Mutating a nanobody against a YlxR domain-containing protein

The target is a YlxR domain-containing protein from Prochlorococcus.

Target sequence: MIQQRPVLRICISCRKTYDRKNLLKITKDHKQGIMFHKGMGRSAYICKSNKCYSDSKIKKKLQKALKTFLEPQFIEIFEKEITSYNDYPIEGI

Starting nanobody, numbered sequentially rather than by an antibody scheme: DVQLVESGGGLVQPGGSLRLSCAASESLSPHQLLAWYRQGPGEQRELVAVIAGGGITAYADSVKGRFTISRDNAKNMVYLLMSNLRPEDTAVYYCNRVGAPPWGQGTQVTVSS

Folding the sequences together gives this model.
Amino acid sequence: MIQQRPVLRICISCRKTYDRKNLLKITKDHKQGIMFHKGMGRSAYICKSNKCYSDSKIKKKLQKALKTFLEPQFIEIFEKEITSYNDYPIEGI
Amino acid sequence: DVQLVESGGGLVQPGGSLRLSCAASESLSPHQLLAWYRQGPGEQRELVAVIAGGGITAYADSVKGRFTISRDNAKNMVYLLMSNLRPEDTAVYYCNRVGAPPWGQGTQVTVSS
């Protein structure tokens, strides 16, 4: 039994609720800037799935959630990062 | 709190090469995105290259194939190797964490024919 007190978050793409540990976290940290996986501050969560990643509005949803402009090169990094995660799916769930 | 200091700029002929360096005053998290930006005369600052902690990179189309960003976490350094330089690469180059204030003073690169 893994259940104790799961931290639930909404995927910004599909709008469904998941355990936070099953989501990719992107944070705009006030001092450290935009971070993957870590950081304190405004955060966005997305399913580790090509379906949610291929959302045609993902850039706008990320910018809204983080309240910051995101350059095209960041979106390219984000695309590459989430593809890397899909090579390591949540197995055994 | 963390300061990023750019260096390595200068005057270079078209087709030449230059390596920019960026020194951080403190350790940089491997979870941060680090980038080089540039601002030409009368232009807005633009991102030219970005590197994630795992080594994934992305480049502006205008510099792809000519510029290489790299990162040395042990030395708290970020680099930009610029090759086949063109006059339009003339700008002040800045190193920063993506999405973090403030900007450093930058380093001037001038490519003159």

Every structure and binding outcome here comes from prediction, not measurement.

Would the nanobody bind better or worse after p.Ala58His, which replaces a CDR2 alanine resting against target Gln73, Glu76 and Ile77? Worse, the prediction says. This candidate cannot be placed reliably on the target, so its contacts are unknown. A histidine ring may be too large for the space beside the helix that carries those target residues. The starting design remains the current lead.

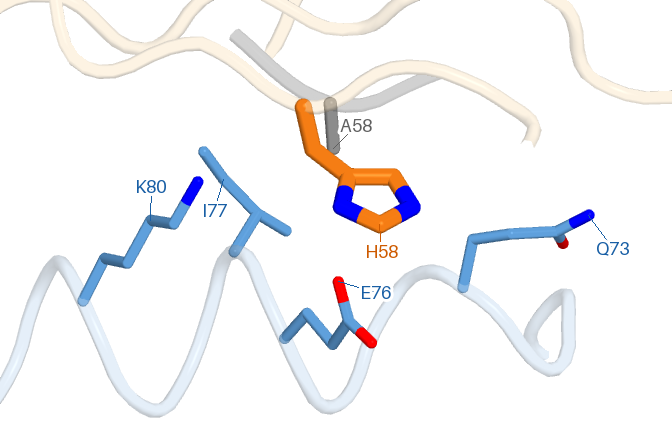
The p.Ala58His site, with the old side chain in gray, the new one in orange, and target Gln73, Glu76, Ile77 and Lys80 in blue. Throughout, dashed lines are the polar contacts of just the one model drawn; the text goes by what most predictions agree on, which may be fewer bonds.

Binder Ile56, in CDR2, lies against target Ile77, Lys80 and Glu81. Is the p.Ile56Met candidate a stronger binder than the current lead? No, it is predicted to be equivalent. Methionine keeps target Lys80 and Glu81 but loses Ile77. A flexible nonpolar chain seems to serve about as well as a branched one, and the mutation is not kept.

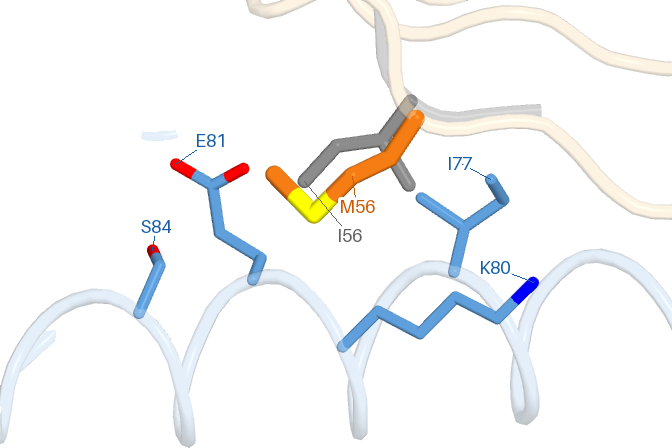
The p.Ile56Met site beside target Ile77, Lys80, Glu81 and Ser84.

What happens to binding with p.Gly99Pro, at a CDR3 glycine that only grazes target Lys28, Gly33 and Ile34? Very little is expected to change. Proline settles against target Ile34 and binder Arg97 gains contact with target Lys31 and Gln32, while binder His31 loses a hydrogen bond to the backbone of target Phe36. These shifts may cancel out, and glycine stays.

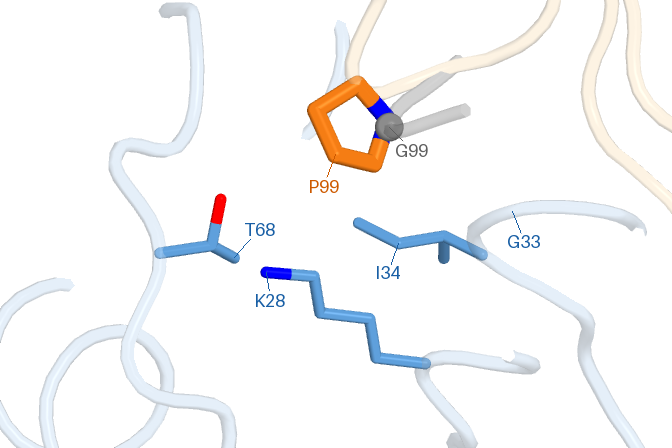
The p.Gly99Pro site with target Lys28, Gly33, Ile34 and Thr68.

Binder Tyr59, in CDR2, makes only glancing contact with target Gln73 and Glu76. Does p.Tyr59Gln help or hurt? Neither, by prediction. Glutamine just brushes target Gln73, which suggests that this position is too peripheral to matter much. The current lead keeps its tyrosine.

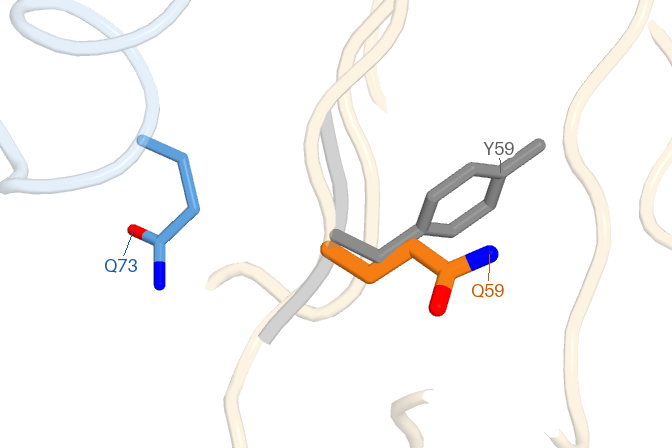
The p.Tyr59Gln site near target Gln73.

Would binding be better or worse after p.Gly99Glu, which puts an acid in place of the glycine skimming target Lys28, Gly33 and Ile34? Neither, it is expected to be similar. Glutamate leans on target Ile34 and hydrogen-bonds to target Thr68. The position appears to tolerate quite different side chains without rewarding their added contacts, so glycine again stays.

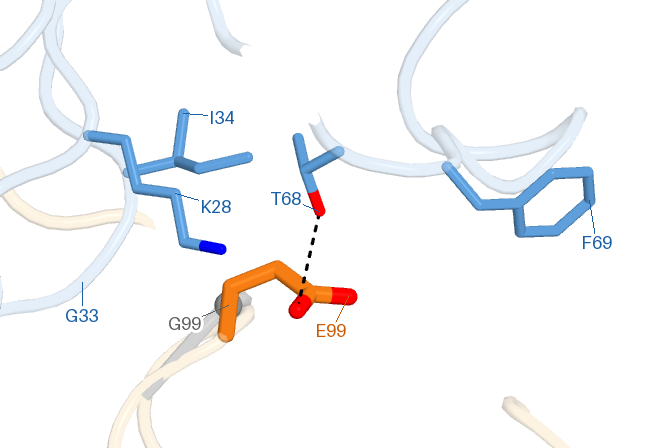
The p.Gly99Glu site among target Lys28, Gly33, Ile34, Thr68 and Phe69.

Binder Val98, in CDR3, shares a backbone-to-backbone hydrogen bond with Ile34 on a target strand. Is the p.Val98Glu candidate stronger than the current lead? No, it is computed to be weaker. Glutamate forms a salt bridge with target Lys28 and touches target Ile34 and Phe74, but the backbone bond is gone. Losing that bond and bringing a charge against nonpolar residues probably cost more than the salt bridge returns.

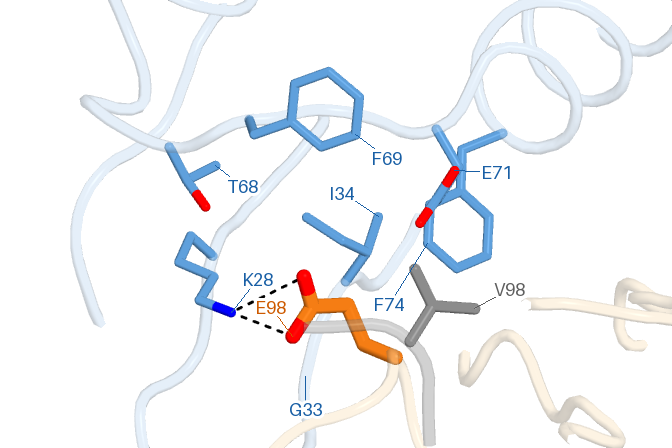
The p.Val98Glu site with target residues including Lys28, Ile34 and Phe74.

Binder Gln32, in CDR1, touches target Gln32 and Met35 and hydrogen-bonds to the backbone of the former. What happens if we go with p.Gln32Val? Predicted binding improves. Valine keeps contact with target Gln32, which now hydrogen-bonds to the backbone of binder Ser29, and binder Leu33 reaches target Met35. The glutamine's own hydrogen bond is lost, as are those between binder His31 and target Phe36, so the contacts do not clearly explain the gain. A compact side chain may let the loop settle more favorably. This candidate becomes the current lead.

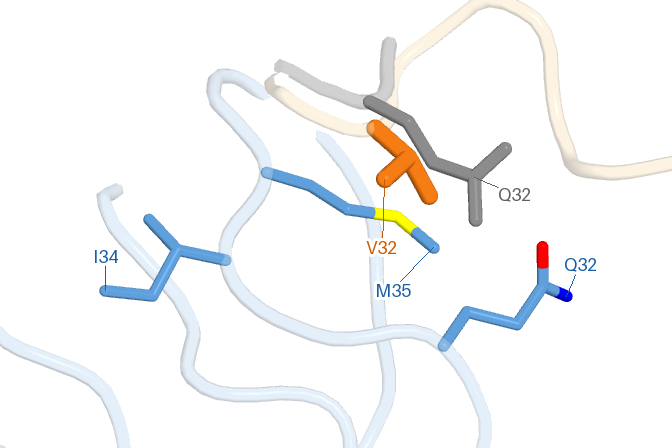
The binder's p.Gln32Val site facing target Gln32, Ile34 and Met35.

Does p.Arg97Tyr help or hurt, given that this CDR3 arginine hydrogen-bonds to the backbone of target Lys31 and lies against target Gln32? Neither, as modelled. Tyrosine keeps only the contact with target Gln32. Elsewhere, binder Asp1 forms a salt bridge with target Lys31 and binder His31 regains its bonds to target Phe36, while binder Ser29 loses its bond to target Gln32 and binder Leu33 parts from target Ile34. The trade seems about even, and arginine stays.

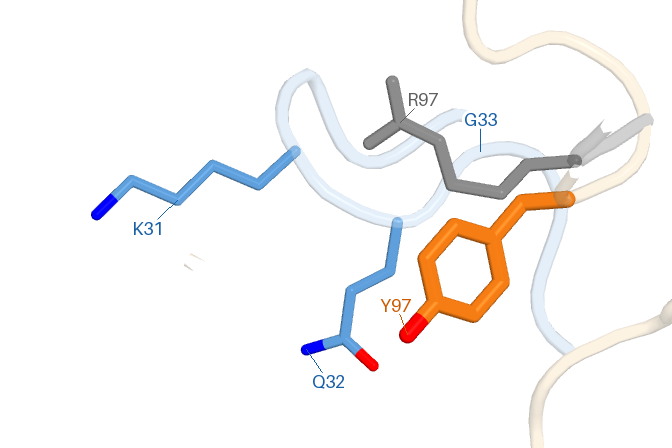
The p.Arg97Tyr site beside target Lys31, Gln32 and Gly33.

Would the nanobody bind better or worse after p.Arg97Asn, which shortens the side chain reaching target Lys31 and Gln32? Neither, the prediction is similar. Asparagine touches target Gln32 and hydrogen-bonds to its backbone instead of that of target Lys31. This target loop apparently does not require a positive partner. The current lead is unchanged.

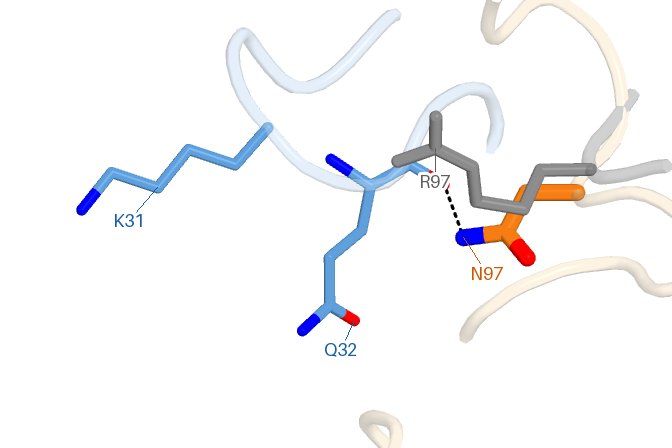
The p.Arg97Asn site beside target Lys31 and Gln32.

Binder Leu33, in CDR1, nestles among target Ile34, Met35, Phe36 and Phe74, and its backbone bonds to that of target Ile34. Is the p.Leu33Lys candidate a stronger binder? No, it is predicted to be far weaker. No trustworthy arrangement of the complex emerges. The likely cause is that lysine's charge would have to shed water to enter a hydrophobic patch that offers nothing in return.

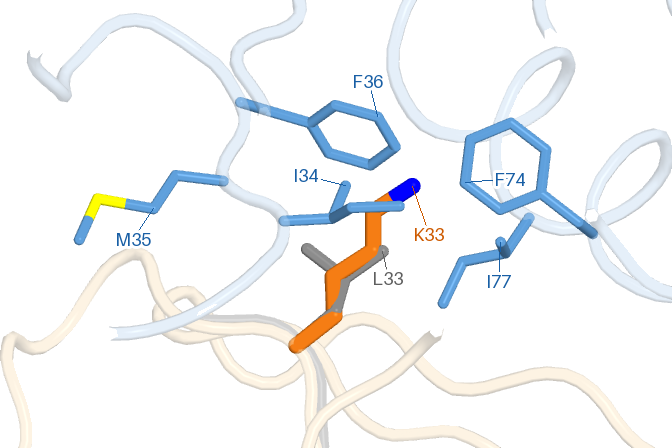
The p.Leu33Lys candidate laid onto the earlier design's pose, with target Ile34, Met35, Phe36, Phe74 and Ile77.

What happens to binding with p.Val50Tyr, at a CDR2 valine that touches only target Ile77 in the current lead? It is predicted to improve. Tyrosine spans target Gln73, Phe74 and Ile77. Binder Leu33 also reaches target Ile77 and binder His31 recovers its backbone bond with target Phe36, although both lose touch with target Met35. The large ring probably covers a stretch of the target helix that valine is too short to fill. The current lead now carries p.Gln32Val/p.Val50Tyr.

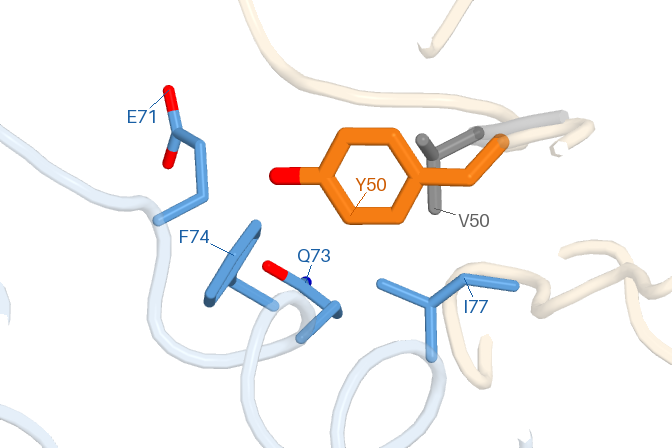
The p.Val50Tyr site against target Glu71, Gln73, Phe74 and Ile77.

Binder Ala58 now sits against target Glu76 and Ile77. Does p.Ala58Val help or hurt? Neither, in the computed result. Valine keeps both contacts and adds target Lys80, but the salt bridge from binder Lys64 to target Glu76 disappears, along with the backbone bond from binder His31 to target Phe36. There seems to be room for modest growth here but no net benefit, so alanine stays.

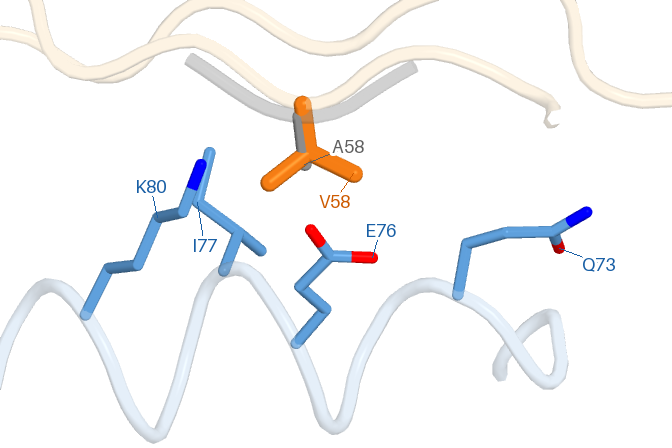
The p.Ala58Val site with target Gln73, Glu76, Ile77 and Lys80.

Would binding be better or worse after p.Tyr50Ser, which removes the ring lying across target Gln73, Phe74 and Ile77? Worse, according to the prediction. Serine scarcely reaches target Ile77, and binder Ile56 loses its contact with that residue too. A small polar group presumably leaves the nonpolar face of the helix poorly covered.

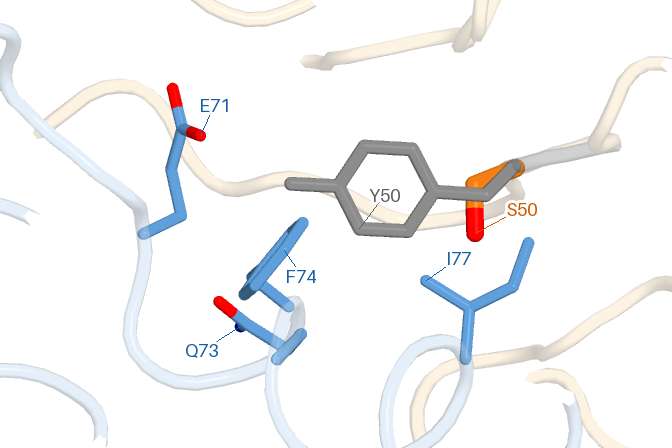
The p.Tyr50Ser site with target Glu71, Gln73, Phe74 and Ile77.

Is the p.Tyr50Met candidate, with a flexible chain replacing the ring on target Gln73, Phe74 and Ile77, stronger than the current lead? No, its modelled binding is equivalent. Methionine reaches the same target residues, which suggests that nonpolar bulk and reach matter more than the aromatic ring or its hydroxyl. Tyrosine is retained.

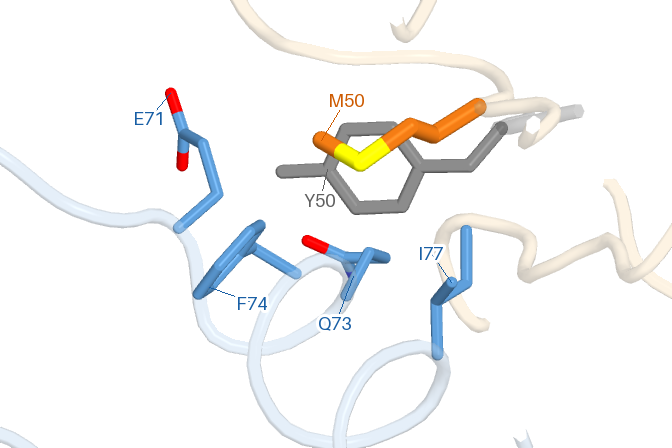
The p.Tyr50Met site beside target Glu71, Gln73, Phe74 and Ile77.

What happens if p.Arg97Glu reverses the charge of the binder residue that bonds to the backbone of target Lys31 and touches target Gln32? Predicted binding gets weaker. Glutamate still meets target Gln32 but makes no such bond, and binder Leu33 and Ala52 lose hydrophobic contacts. Tyrosine also gives up that bond without penalty, so the negative charge is the likelier cause, perhaps by shifting how the nanobody sits.

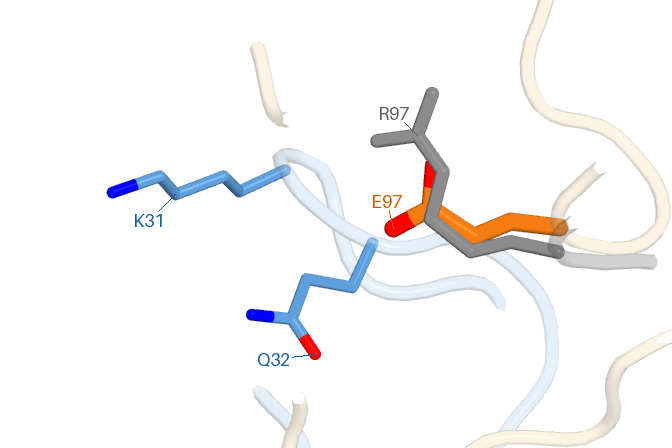
The p.Arg97Glu site near target Lys31 and Gln32.

Does p.Tyr50Glu, at the tyrosine covering target Gln73, Phe74 and Ile77, help or hurt? It hurts predicted binding badly. Glutamate touches target Ile77 and hydrogen-bonds to the backbone of target Phe74, but the ring's broader packing is lost. The drop exceeds that with serine, probably because partly burying a charge adds to the cost of lost coverage.

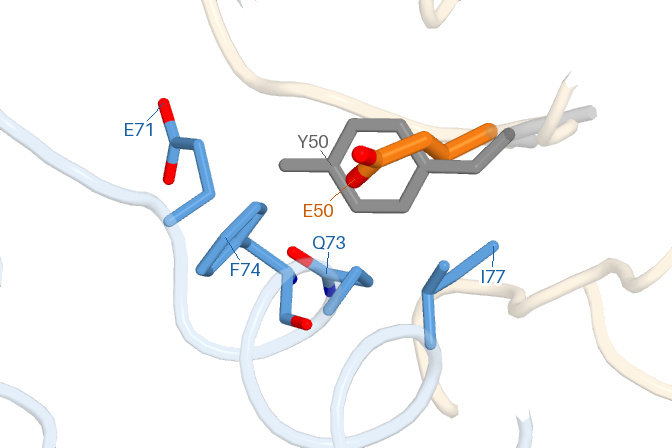
The p.Tyr50Glu site facing target Glu71, Gln73, Phe74 and Ile77.

In the current lead, binder Val98 both rests on target Ile34 and pairs with its backbone. Would binding be better or worse after p.Val98Ile? Far worse, the prediction says. Isoleucine still touches target Ile34, but the backbone bond is lost, as is the one between binder His31 and target Phe36. Even one extra carbon may push the backbones apart. Glutamate at position 98 also loses the bond to target Ile34, which points to a tight limit on size.

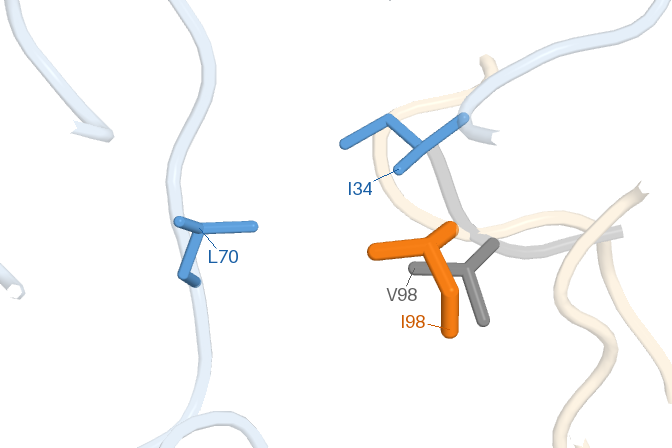
The p.Val98Ile site with target Ile34 and Leu70.

Is the p.Tyr50Lys candidate, which puts a positive charge where tyrosine meets target Gln73, Phe74 and Ile77, a stronger binder? No, it is expected to be much weaker. Its placement is too uncertain for contacts to be read. Lysine has at least the reach of methionine, so its charge is the probable problem, and this patch appears to reject either sign.

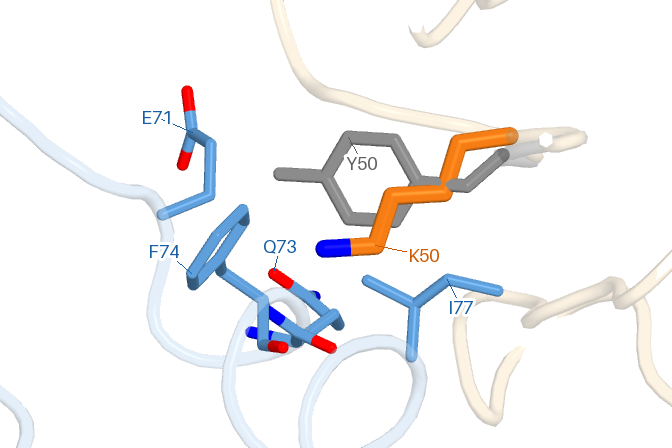
The p.Tyr50Lys candidate laid onto the earlier design's pose, with target Glu71, Gln73, Phe74 and Ile77.

Binder His31, in CDR1, touches target Lys38, Ile90 and Ile93 and shares a backbone bond with target Phe36. What happens to binding with p.His31Tyr? It improves in the prediction. Tyrosine keeps the backbone bond and the contact with target Lys38, and exchanges target Ile90 and Ile93 for Met35, His37 and Tyr88. The larger ring may lie more fully across the target strand and neighboring loops. The mutation joins the current lead.

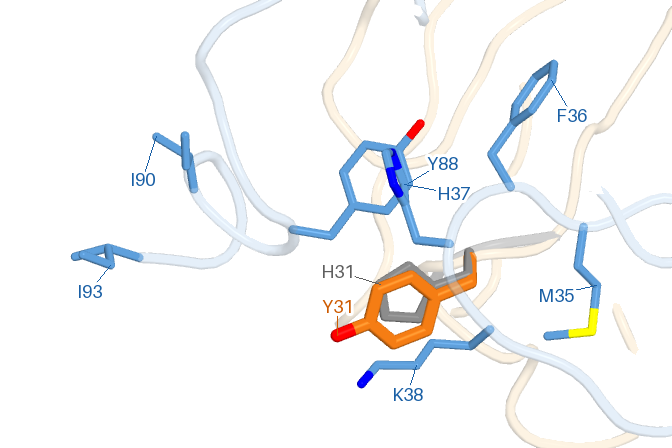
The p.His31Tyr site among target Met35, Phe36, His37, Lys38, Tyr88, Ile90 and Ile93.

The best design overall is p.His31Tyr/p.Gln32Val/p.Val50Tyr, which has a confidently modelled interface and is predicted to bind far better than the starting nanobody.

Final sequence: DVQLVESGGGLVQPGGSLRLSCAASESLSPYVLLAWYRQGPGEQRELVAYIAGGGITAYADSVKGRFTISRDNAKNMVYLLMSNLRPEDTAVYYCNRVGAPPWGQGTQVTVSS

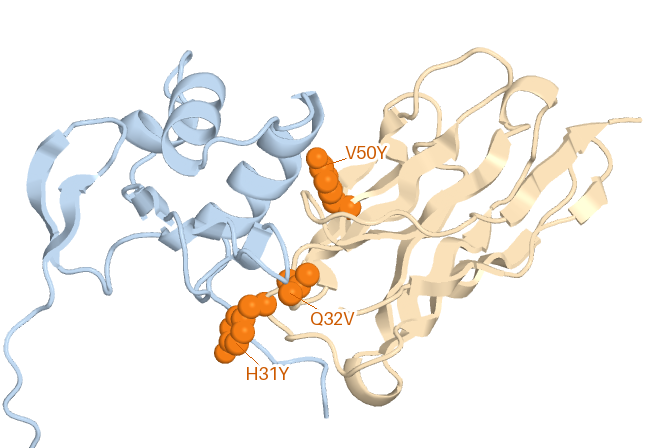
The whole final complex, with the target in pale blue, the binder in pale orange and the side chains of p.His31Tyr/p.Gln32Val/p.Val50Tyr as orange spheres.

The predictions favor a binder that pairs its backbone with the target strand and covers the adjoining hydrophobic patch. Binder positions 33 and 98 bond to the backbone of target Ile34, and position 31 to that of target Phe36. Binder Leu33 and a large uncharged residue at 50, tyrosine or methionine, cover the patch formed by target Ile34, Phe36, Phe74 and Ile77. In CDR1, tyrosine is favored over histidine at 31, and valine over glutamine at 32. Position 98 does best with valine, and 58 with something small, alanine or valine. Binder positions 56, 59 and 99 accept the replacements tried without gain, and 97 accepts arginine, tyrosine or asparagine.

The predictions argue against lysine at binder position 33, either charge or a small side chain at 50, histidine at 58, glutamate at 97, and glutamate or even isoleucine at 98. On this target, a new salt bridge or hydrogen bond does not appear to make up for disturbed backbone pairing or a charge placed against the hydrophobic patch.